# Shaping a minibinder for a Pseudovibrio BLUF protein

A tyrosine stands among leucines on one helix of the target, a BLUF domain-containing protein from Pseudovibrio, with acidic side chains nearby. A helical minibinder of 72 residues lies against this surface. Every structure and binding outcome here comes from computation, not experiment.

Target sequence: MAVSQLCYRSRIHWPALKHDLEAEMDLTLTRIRRINSRVGVTGALILTDTHIFQLLEGPWTAVKHTFECVLQDRRHSHLTVVHNSAHDHQLFCGAWMQFFDLRKDEIRPSQLTHHLAGAEERLHRDEIMDLFYLLSLTLSEGRITQRVSLM

Starting binder: RRLSAIELLLQLLLFRRGKFRPGPYFRRVAKEELRRSEERLRRQARRKGMSPETYERILAAIRRVGDLIRRQ

In silico complex, binder last:
Amino acid sequence: MAVSQLCYRSRIHWPALKHDLEAEMDLTLTRIRRINSRVGVTGALILTDTHIFQLLEGPWTAVKHTFECVLQDRRHSHLTVVHNSAHDHQLFCGAWMQFFDLRKDEIRPSQLTHHLAGAEERLHRDEIMDLFYLLSLTLSEGRITQRVSLM
Amino acid sequence: RRLSAIELLLQLLLFRRGKFRPGPYFRRVAKEELRRSEERLRRQARRKGMSPETYERILAAIRRVGDLIRRQ
Repeated sequence: MAVSQLCYRSRIHWPALKHDLEAEMDLTLTRIRRINSRVGVTGALILTDTHIFQLLEGPWTAVKHTFECVLQDRRHSHLTVVHNSAHDHQLFCGAWMQFFDLRKDEIRPSQLTHHLAGAEERLHRDEIMDLFYLLSLTLSEGRITQRVSLM
Repeated sequence: RRLSAIELLLQLLLFRRGKFRPGPYFRRVAKEELRRSEERLRRQARRKGMSPETYERILAAIRRVGDLIRRQ
């Protein structure tokens, strides 16, 4: 059976946040995981200081349902679909939504932090998909929750 | 210090765009992480019945990042 794969980028919309970003992400992840569990969608979400990258995988009707819920969420804006295709393998099988929080990265000197904040808008769609492909490999062998800093 | 896979990829992609120049330590750690990623891919393909097409797509992603390291 074909697996639909939908990837998109969006900007965090600060004026719509009712709580700090940490609390808002906890609420968002809880909602997404609940929806995904109902419809059989898996995926991953990458959070930076300013952007969200998200990959959804599953049957198209289920992926579409989850995506429509995401579109109604006013806590982000400027959503751009960067990839939408059929696939024969779910990269994030066994996870309703894997979460990768780049904000807790201790490798960012002040200059690198500035460059990261600009890089999200300039990543090519192939580069975004490469990020998700490589992340999927780390999930199968353990968790990527540890932060690494350059010293 | 060690780098997570996503941190390594973001830094390499920023390097590709001229935003950051990796030193010898970063290159060594990045090469090791990429080698481990190929090992993980092979194990995953054996366990999950990954199609040759999907295997090649993921391998190509690893190889693209590796090419960036080698050109420097």

Each round alters the working design, the best binder so far. Swaps are always in the binder, and three-letter names such as Tyr133 are target residues unless marked as the binder's.

## 1. Arginine 40 to methionine

Arginine 40, in the second helix, packs against Leu137 and Glu141. Judged against the working design, the variant's predicted hold is neither firmer nor looser, and the swap is set aside. Methionine keeps both contacts and adds Ser140, suggesting that a long side chain serves here without a charge.

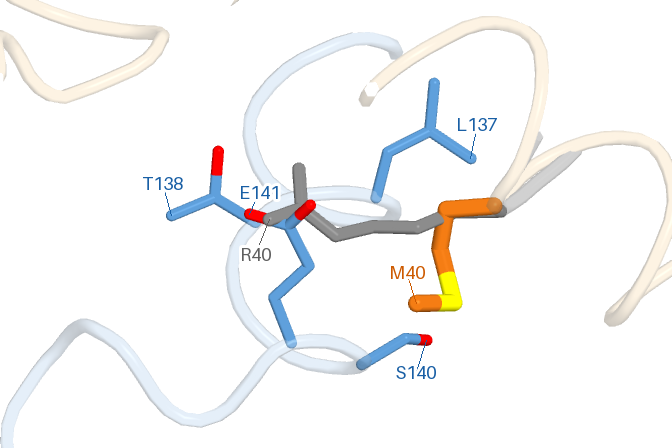
Arginine 40 to methionine near Leu137, Ser140 and Glu141, with the old side chain gray, the new one orange and target residues blue. Throughout, dashed lines are the polar contacts of just the one model drawn; a bond that most other predictions lack is treated as absent in the text.

## 2. Arginine 47 to glutamine and arginine 64 to glutamate

Arginine 47, in the second helix, forms a salt bridge with Glu141, and arginine 64, in the third, forms one with Asp130. With both swaps, the binder is expected to rank far below the working design, and they are dropped. The variant has no reliable placement on the target. Lost charge pairing and an acid facing Asp130 are plausible causes, but the swaps cannot be separated.

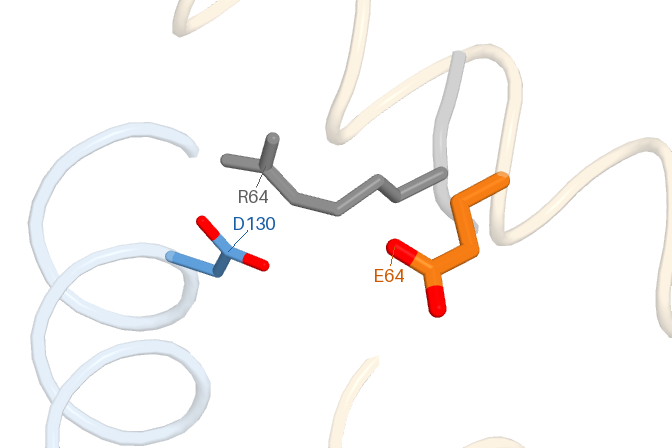
Arginine 64 to glutamate beside Asp130.

## 3. Glutamine 44 to phenylalanine

Glutamine 44, in the second helix, only grazes His89, Ser136, Leu137 and Ser140. The predicted change in binding is a decrease, so glutamine stays. Phenylalanine merely brushes Leu91. The ring may find little to bury against in this partly polar spot, though such faint contacts explain little.

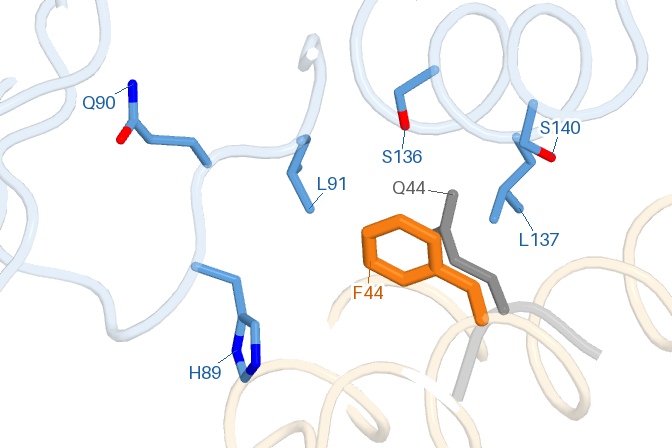
Glutamine 44 to phenylalanine near His89, Leu91, Leu137 and Ser140.

## 4. Glutamate 7 to valine and methionine 50 to alanine

Glutamate 7, in the first helix, rests on Ile107, and methionine 50, in a loop, rests on His89. The variant's modelled hold is about as firm as the working design's, and neither swap is kept. The binder shifts: valine meets Asp105, alanine has no lasting contact, and the binder's Ser51 takes up His89. Gains and losses may cancel.

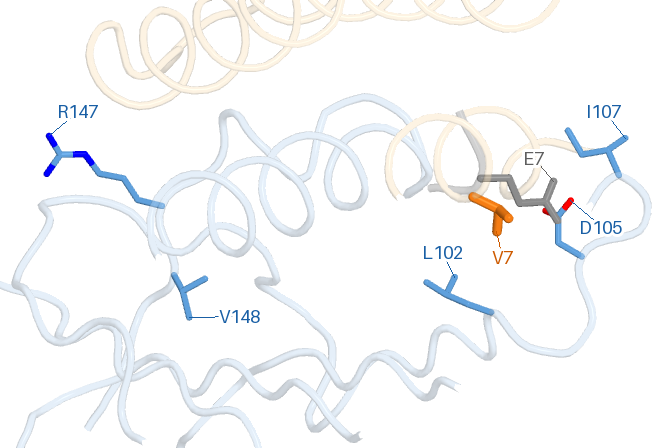
Glutamate 7 to valine near Leu102, Asp105 and Ile107.

## 5. Threonine 54 to asparagine

Threonine 54, in the third helix, packs on His87 and His89 and hydrogen bonds to Asp88. With asparagine, the binder is predicted to rank above the working design, and it takes over that role. Asparagine hydrogen bonds to the backbone of Gln90 and lies against Leu91. The binder resettles, bringing its Ala5, Ile6 and Leu9 onto Leu134, Leu131 and Asp130, respectively. An amide suits exposed loop backbone, and this anchor may favor the new seating.

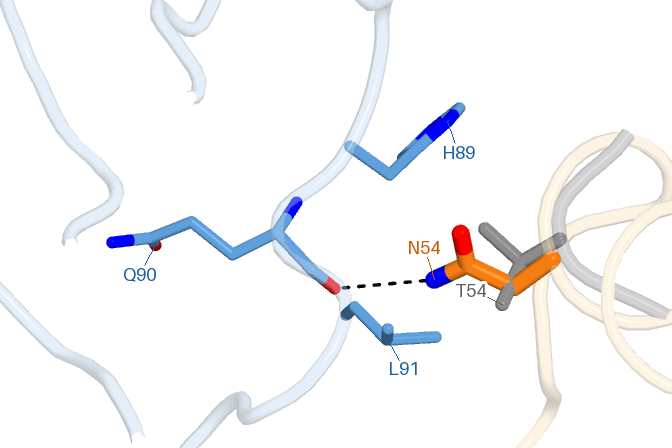
Threonine 54 to asparagine near His89, Gln90 and Leu91, with the old binder laid onto the new pose.

## 6. Glutamate 7 to methionine and isoleucine 62 to glutamate

Glutamate 7 now just skims Ile107, while isoleucine 62, in the third helix, lightly touches Leu134 and Leu137. Computed binding falls sharply, and the pair is discarded. No dependable pose emerges. Placing a charge beside leucines could be costly, although either swap may contribute.

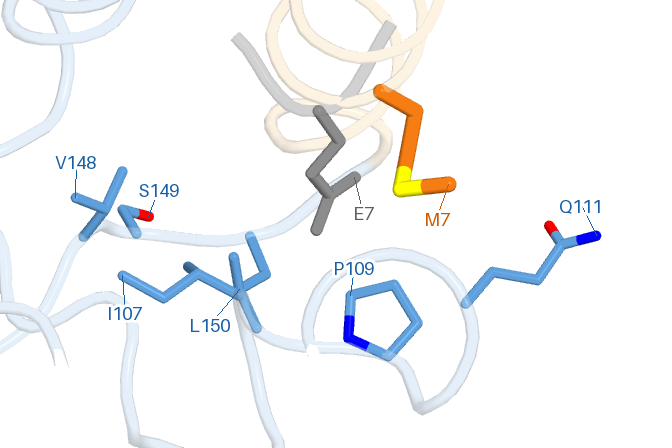
Glutamate 7 to methionine near Ile107 and Pro109.

## 7. Isoleucine 6 to valine and lysine 48 to glutamine

Isoleucine 6, in the first helix, packs on Leu131 and Leu135, whereas lysine 48, in the second, has no persistent target contact. Against the working design, the predicted hold is firmer, and both swaps carry forward. Valine sits among Phe100, Leu134 and Leu135, and the binder's Glu7 reaches Phe100 and Leu102. Glutamine stays off the target. The first helix may nestle better, but neither swap alone can be credited.

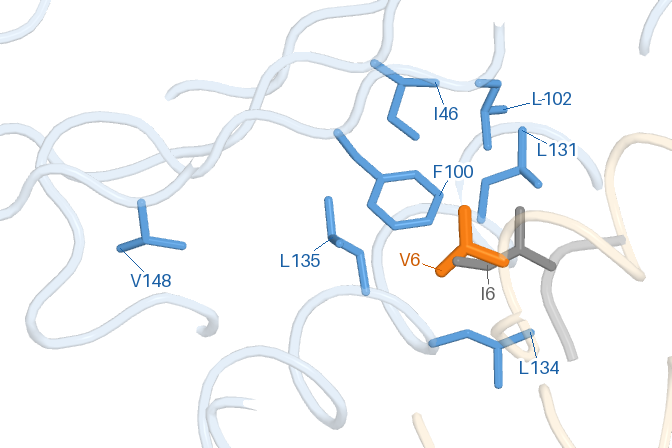
Isoleucine 6 to valine near Phe100, Leu131, Leu134 and Leu135.

## 8. Alanine 5 to glutamine

Alanine 5, in the first helix, lies against Leu134. With glutamine, the binder is expected to rank below the working design, so alanine remains. Glutamine still touches Leu134, but the binder's Glu7 leaves Phe100 and its Arg40 leaves Glu141. A longer, polar side chain probably disturbs a close nonpolar fit.

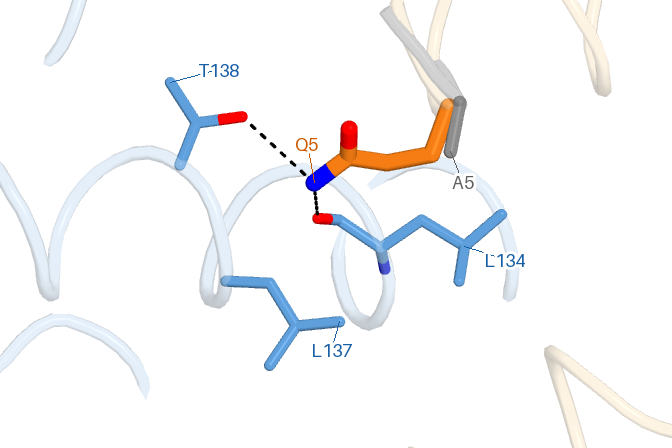
Alanine 5 to glutamine near Leu134, Leu137 and Thr138.

## 9. Isoleucine 62 to glutamine

Isoleucine 62 makes only light contact with Leu134 and Leu137. Predicted binding decreases, and the swap is left behind. Glutamine grazes the same leucines, while the binder's Val6 and Glu7 lose Phe100. Position 62 may support the binder's own helix packing, a job that suits a polar amide poorly.

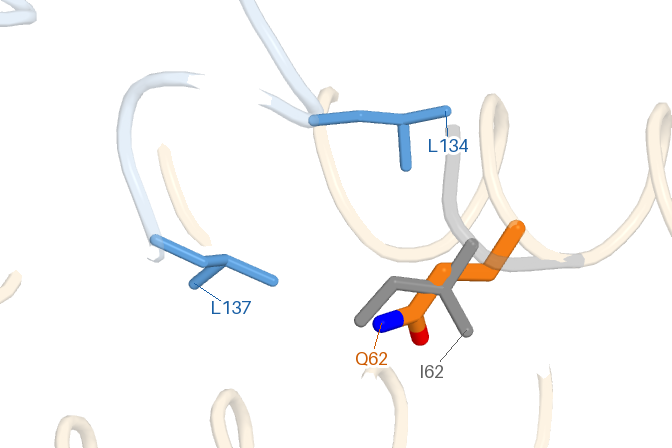
Isoleucine 62 to glutamine beside Leu134 and Leu137.

## 10. Serine 4 to threonine and arginine 16 to glutamine

Serine 4, just before the first helix, brushes Phe100, and arginine 16, within that helix, forms a salt bridge with Glu127. The modelled hold is neither firmer nor looser, so the working design stands. Threonine packs on Phe100, while glutamine hardly reaches Glu127. Either the bridge is dispensable or the added packing offsets its loss.

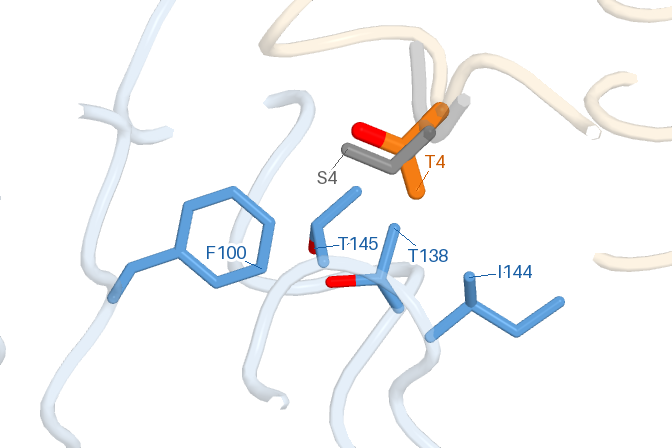
Serine 4 to threonine near Phe100 and Thr138.

## 11. Arginine 64 to tryptophan

Arginine 64 lies against Asp130 and forms a salt bridge with it. With tryptophan, the binder is predicted to rank far below the working design, and arginine is retained. The complex cannot be placed with confidence. Both replacements tried here remove the positive charge, which suggests that pairing with Asp130 helps position the binder.

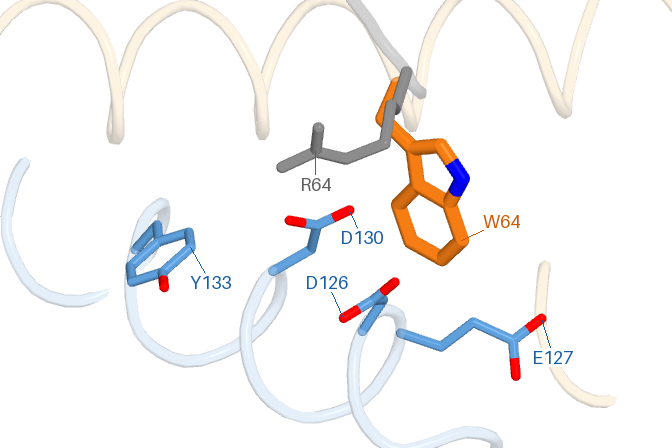
Arginine 64 to tryptophan near Glu127, Asp130 and Tyr133, with the variant laid onto the earlier design's pose.

## 12. Leucine 10 to tyrosine

Leucine 10, in the first helix, packs on Leu102 and Leu131. Computed binding increases, and the variant becomes the working design. Tyrosine touches the target's Thr48, Leu102 and Ile107 and hydrogen bonds to Glu120, while the binder's Gln11 bonds to the backbone of Glu106. The larger ring probably fills room that leucine leaves empty.

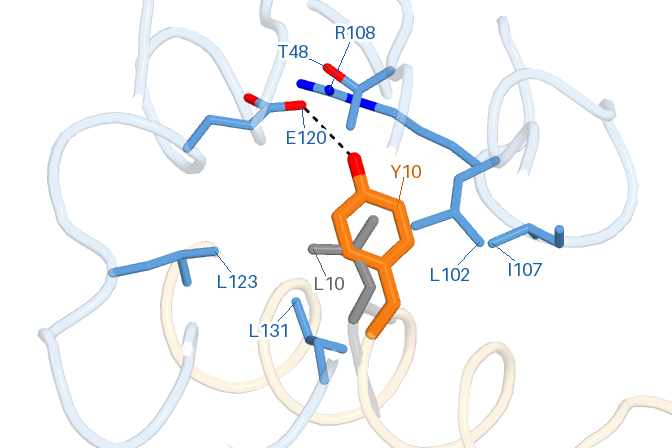
Leucine 10 to tyrosine among the target's Thr48, Leu102, Ile107, Glu120 and Leu131.

## 13. Isoleucine 62 to methionine

Isoleucine 62 still sits at the fringe of Leu134 and Leu137. The variant's predicted hold matches the working design's, and isoleucine stays. Methionine packs on Leu134, though the binder's Gln11 loses its bonds to the target backbone. A flexible, nonpolar side chain of similar size seems acceptable where glutamine is not.

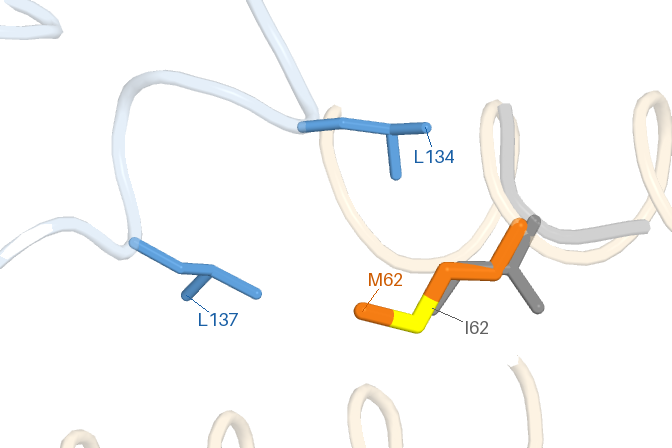
Isoleucine 62 to methionine beside Leu134 and Leu137.

## 14. Isoleucine 62 to tryptophan

The swap replaces the same isoleucine, with its faint contacts to Leu134 and Leu137. The binder is expected to rank far below the working design, and the variant is dropped. Tryptophan only skims Leu134. The binder's Gln11 loses its backbone bonds, but it does so with methionine too, so that cannot explain the fall. The rigid ring may crowd the binder's own helices.

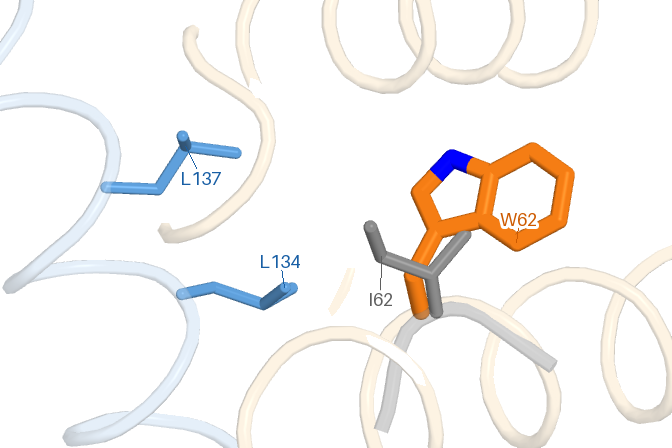
Isoleucine 62 to tryptophan beside Leu134 and Leu137.

## 15. Tyrosine 10 to tryptophan

Tyrosine 10 packs on the target's Thr48, Leu102 and Ile107 and hydrogen bonds to Glu120. Predicted binding is essentially unchanged, so tyrosine remains. Tryptophan lies against Thr48, Leu102, Glu120 and Leu131 without the hydrogen bond. Aromatic bulk therefore seems to matter more than the hydroxyl.

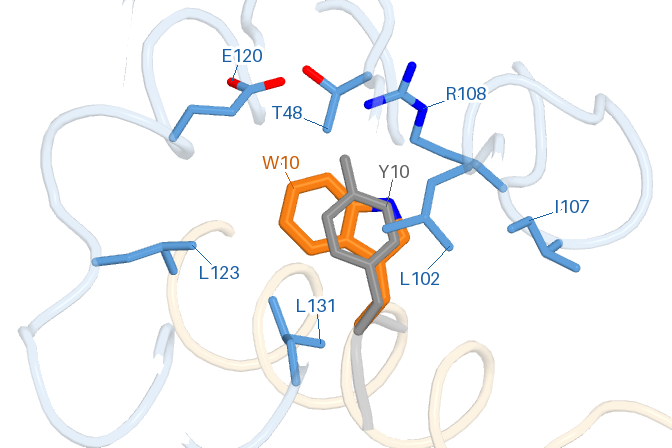
Tyrosine 10 to tryptophan among the target's Thr48, Leu102, Glu120 and Leu131.

## 16. Valine 6 to isoleucine

Valine 6 rests on Phe100, Leu134 and Leu135. With the original residue restored, the modelled hold is about the same, and valine is kept. Isoleucine trades Leu134 for Leu131. Either branched side chain appears to fit, at least alongside the binder's Tyr10, which cautions against crediting valine for the gain in round 7.

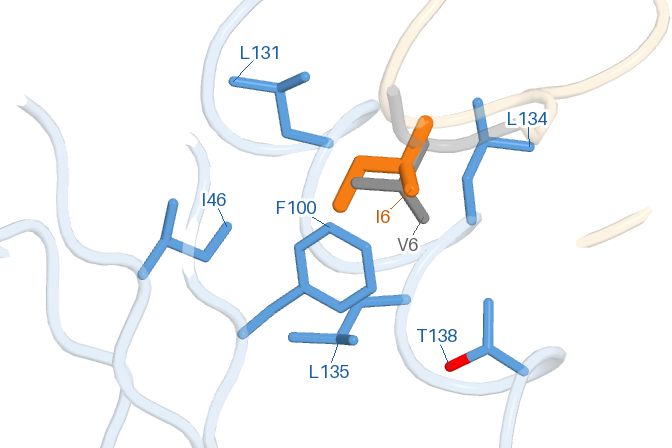
Valine 6 to isoleucine near Phe100, Leu131, Leu134 and Leu135.

## 17. Arginine 40 to methionine

Arginine 40 packs on Leu137 and Glu141, as it does at the start. With methionine, the binder is predicted to rank alongside the working design, which stays in place. Methionine keeps only Leu137, and the binder's Arg43 loses its salt bridge with Glu141. As in round 1, the charge at position 40 looks optional.

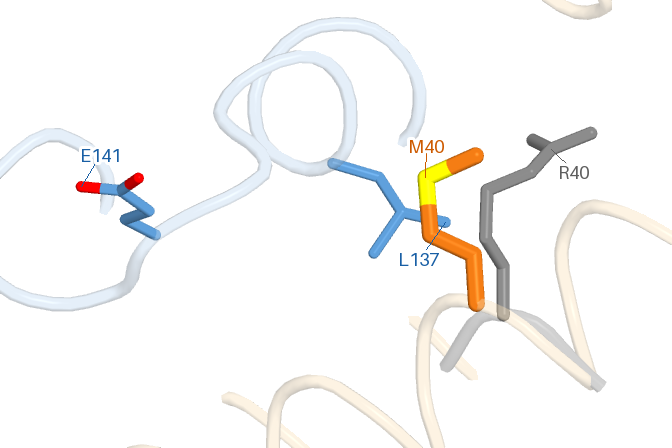
Arginine 40 to methionine beside Leu137 and Glu141.

## 18. Leucine 9 to alanine

Leucine 9, in the first helix, packs on Asp130, Leu131 and Leu134. Computed binding shows no clear change, and the swap is not adopted. Alanine scarcely reaches the leucines, while the binder's Leu3 gains Ile107 and its Glu7 gains Leu102. These adjustments may compensate for the lost packing.

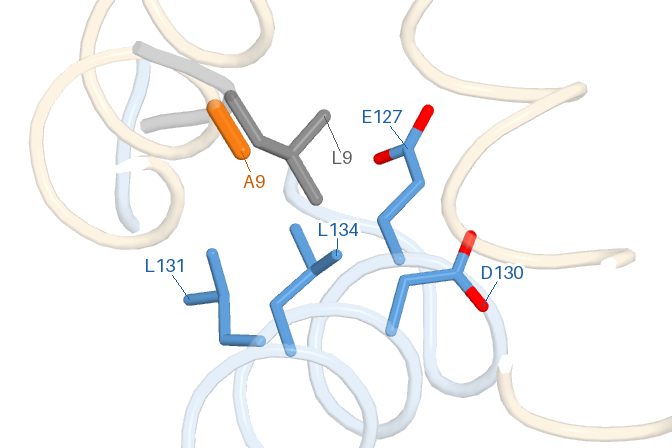
Leucine 9 to alanine near Asp130, Leu131 and Leu134.

## What the predictions favor

The best design comes from round 12 and is predicted to bind far better than the start, with a confidently modelled interface. It carries isoleucine 6 to valine, leucine 10 to tyrosine, lysine 48 to glutamine and threonine 54 to asparagine.

Final binder: RRLSAVELLYQLLLFRRGKFRPGPYFRRVAKEELRRSEERLRRQARRQGMSPENYERILAAIRRVGDLIRRQ

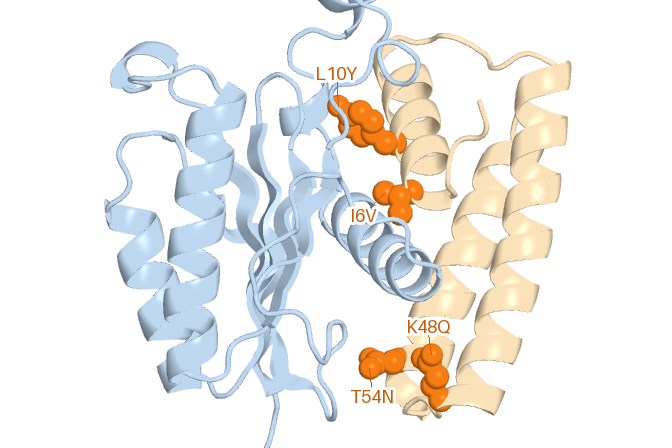
The final complex, with the target pale blue, the binder pale orange and side chains that differ from the start as orange spheres.

The predictions favor nonpolar packing flanked by polar anchors. On the binder's first helix, that means a small residue at position 5 against Leu134, valine or isoleucine at 6 against Phe100 and Leu135, and a large aromatic at 10 beside Leu102. On the third helix, they favor asparagine at 54 for the Gln90 backbone, a medium-sized nonpolar residue at 62, and arginine at 64 facing Asp130.

The binder's Arg17 pairs with Glu127, and its Arg57 and Ile58 meet Tyr133, but these positions are untested. Positions 9 and 40 tolerate the swaps tried. The predictions argue against glutamine at 5, phenylalanine at 44, polar or very bulky residues at 62, and giving up the arginine at 64.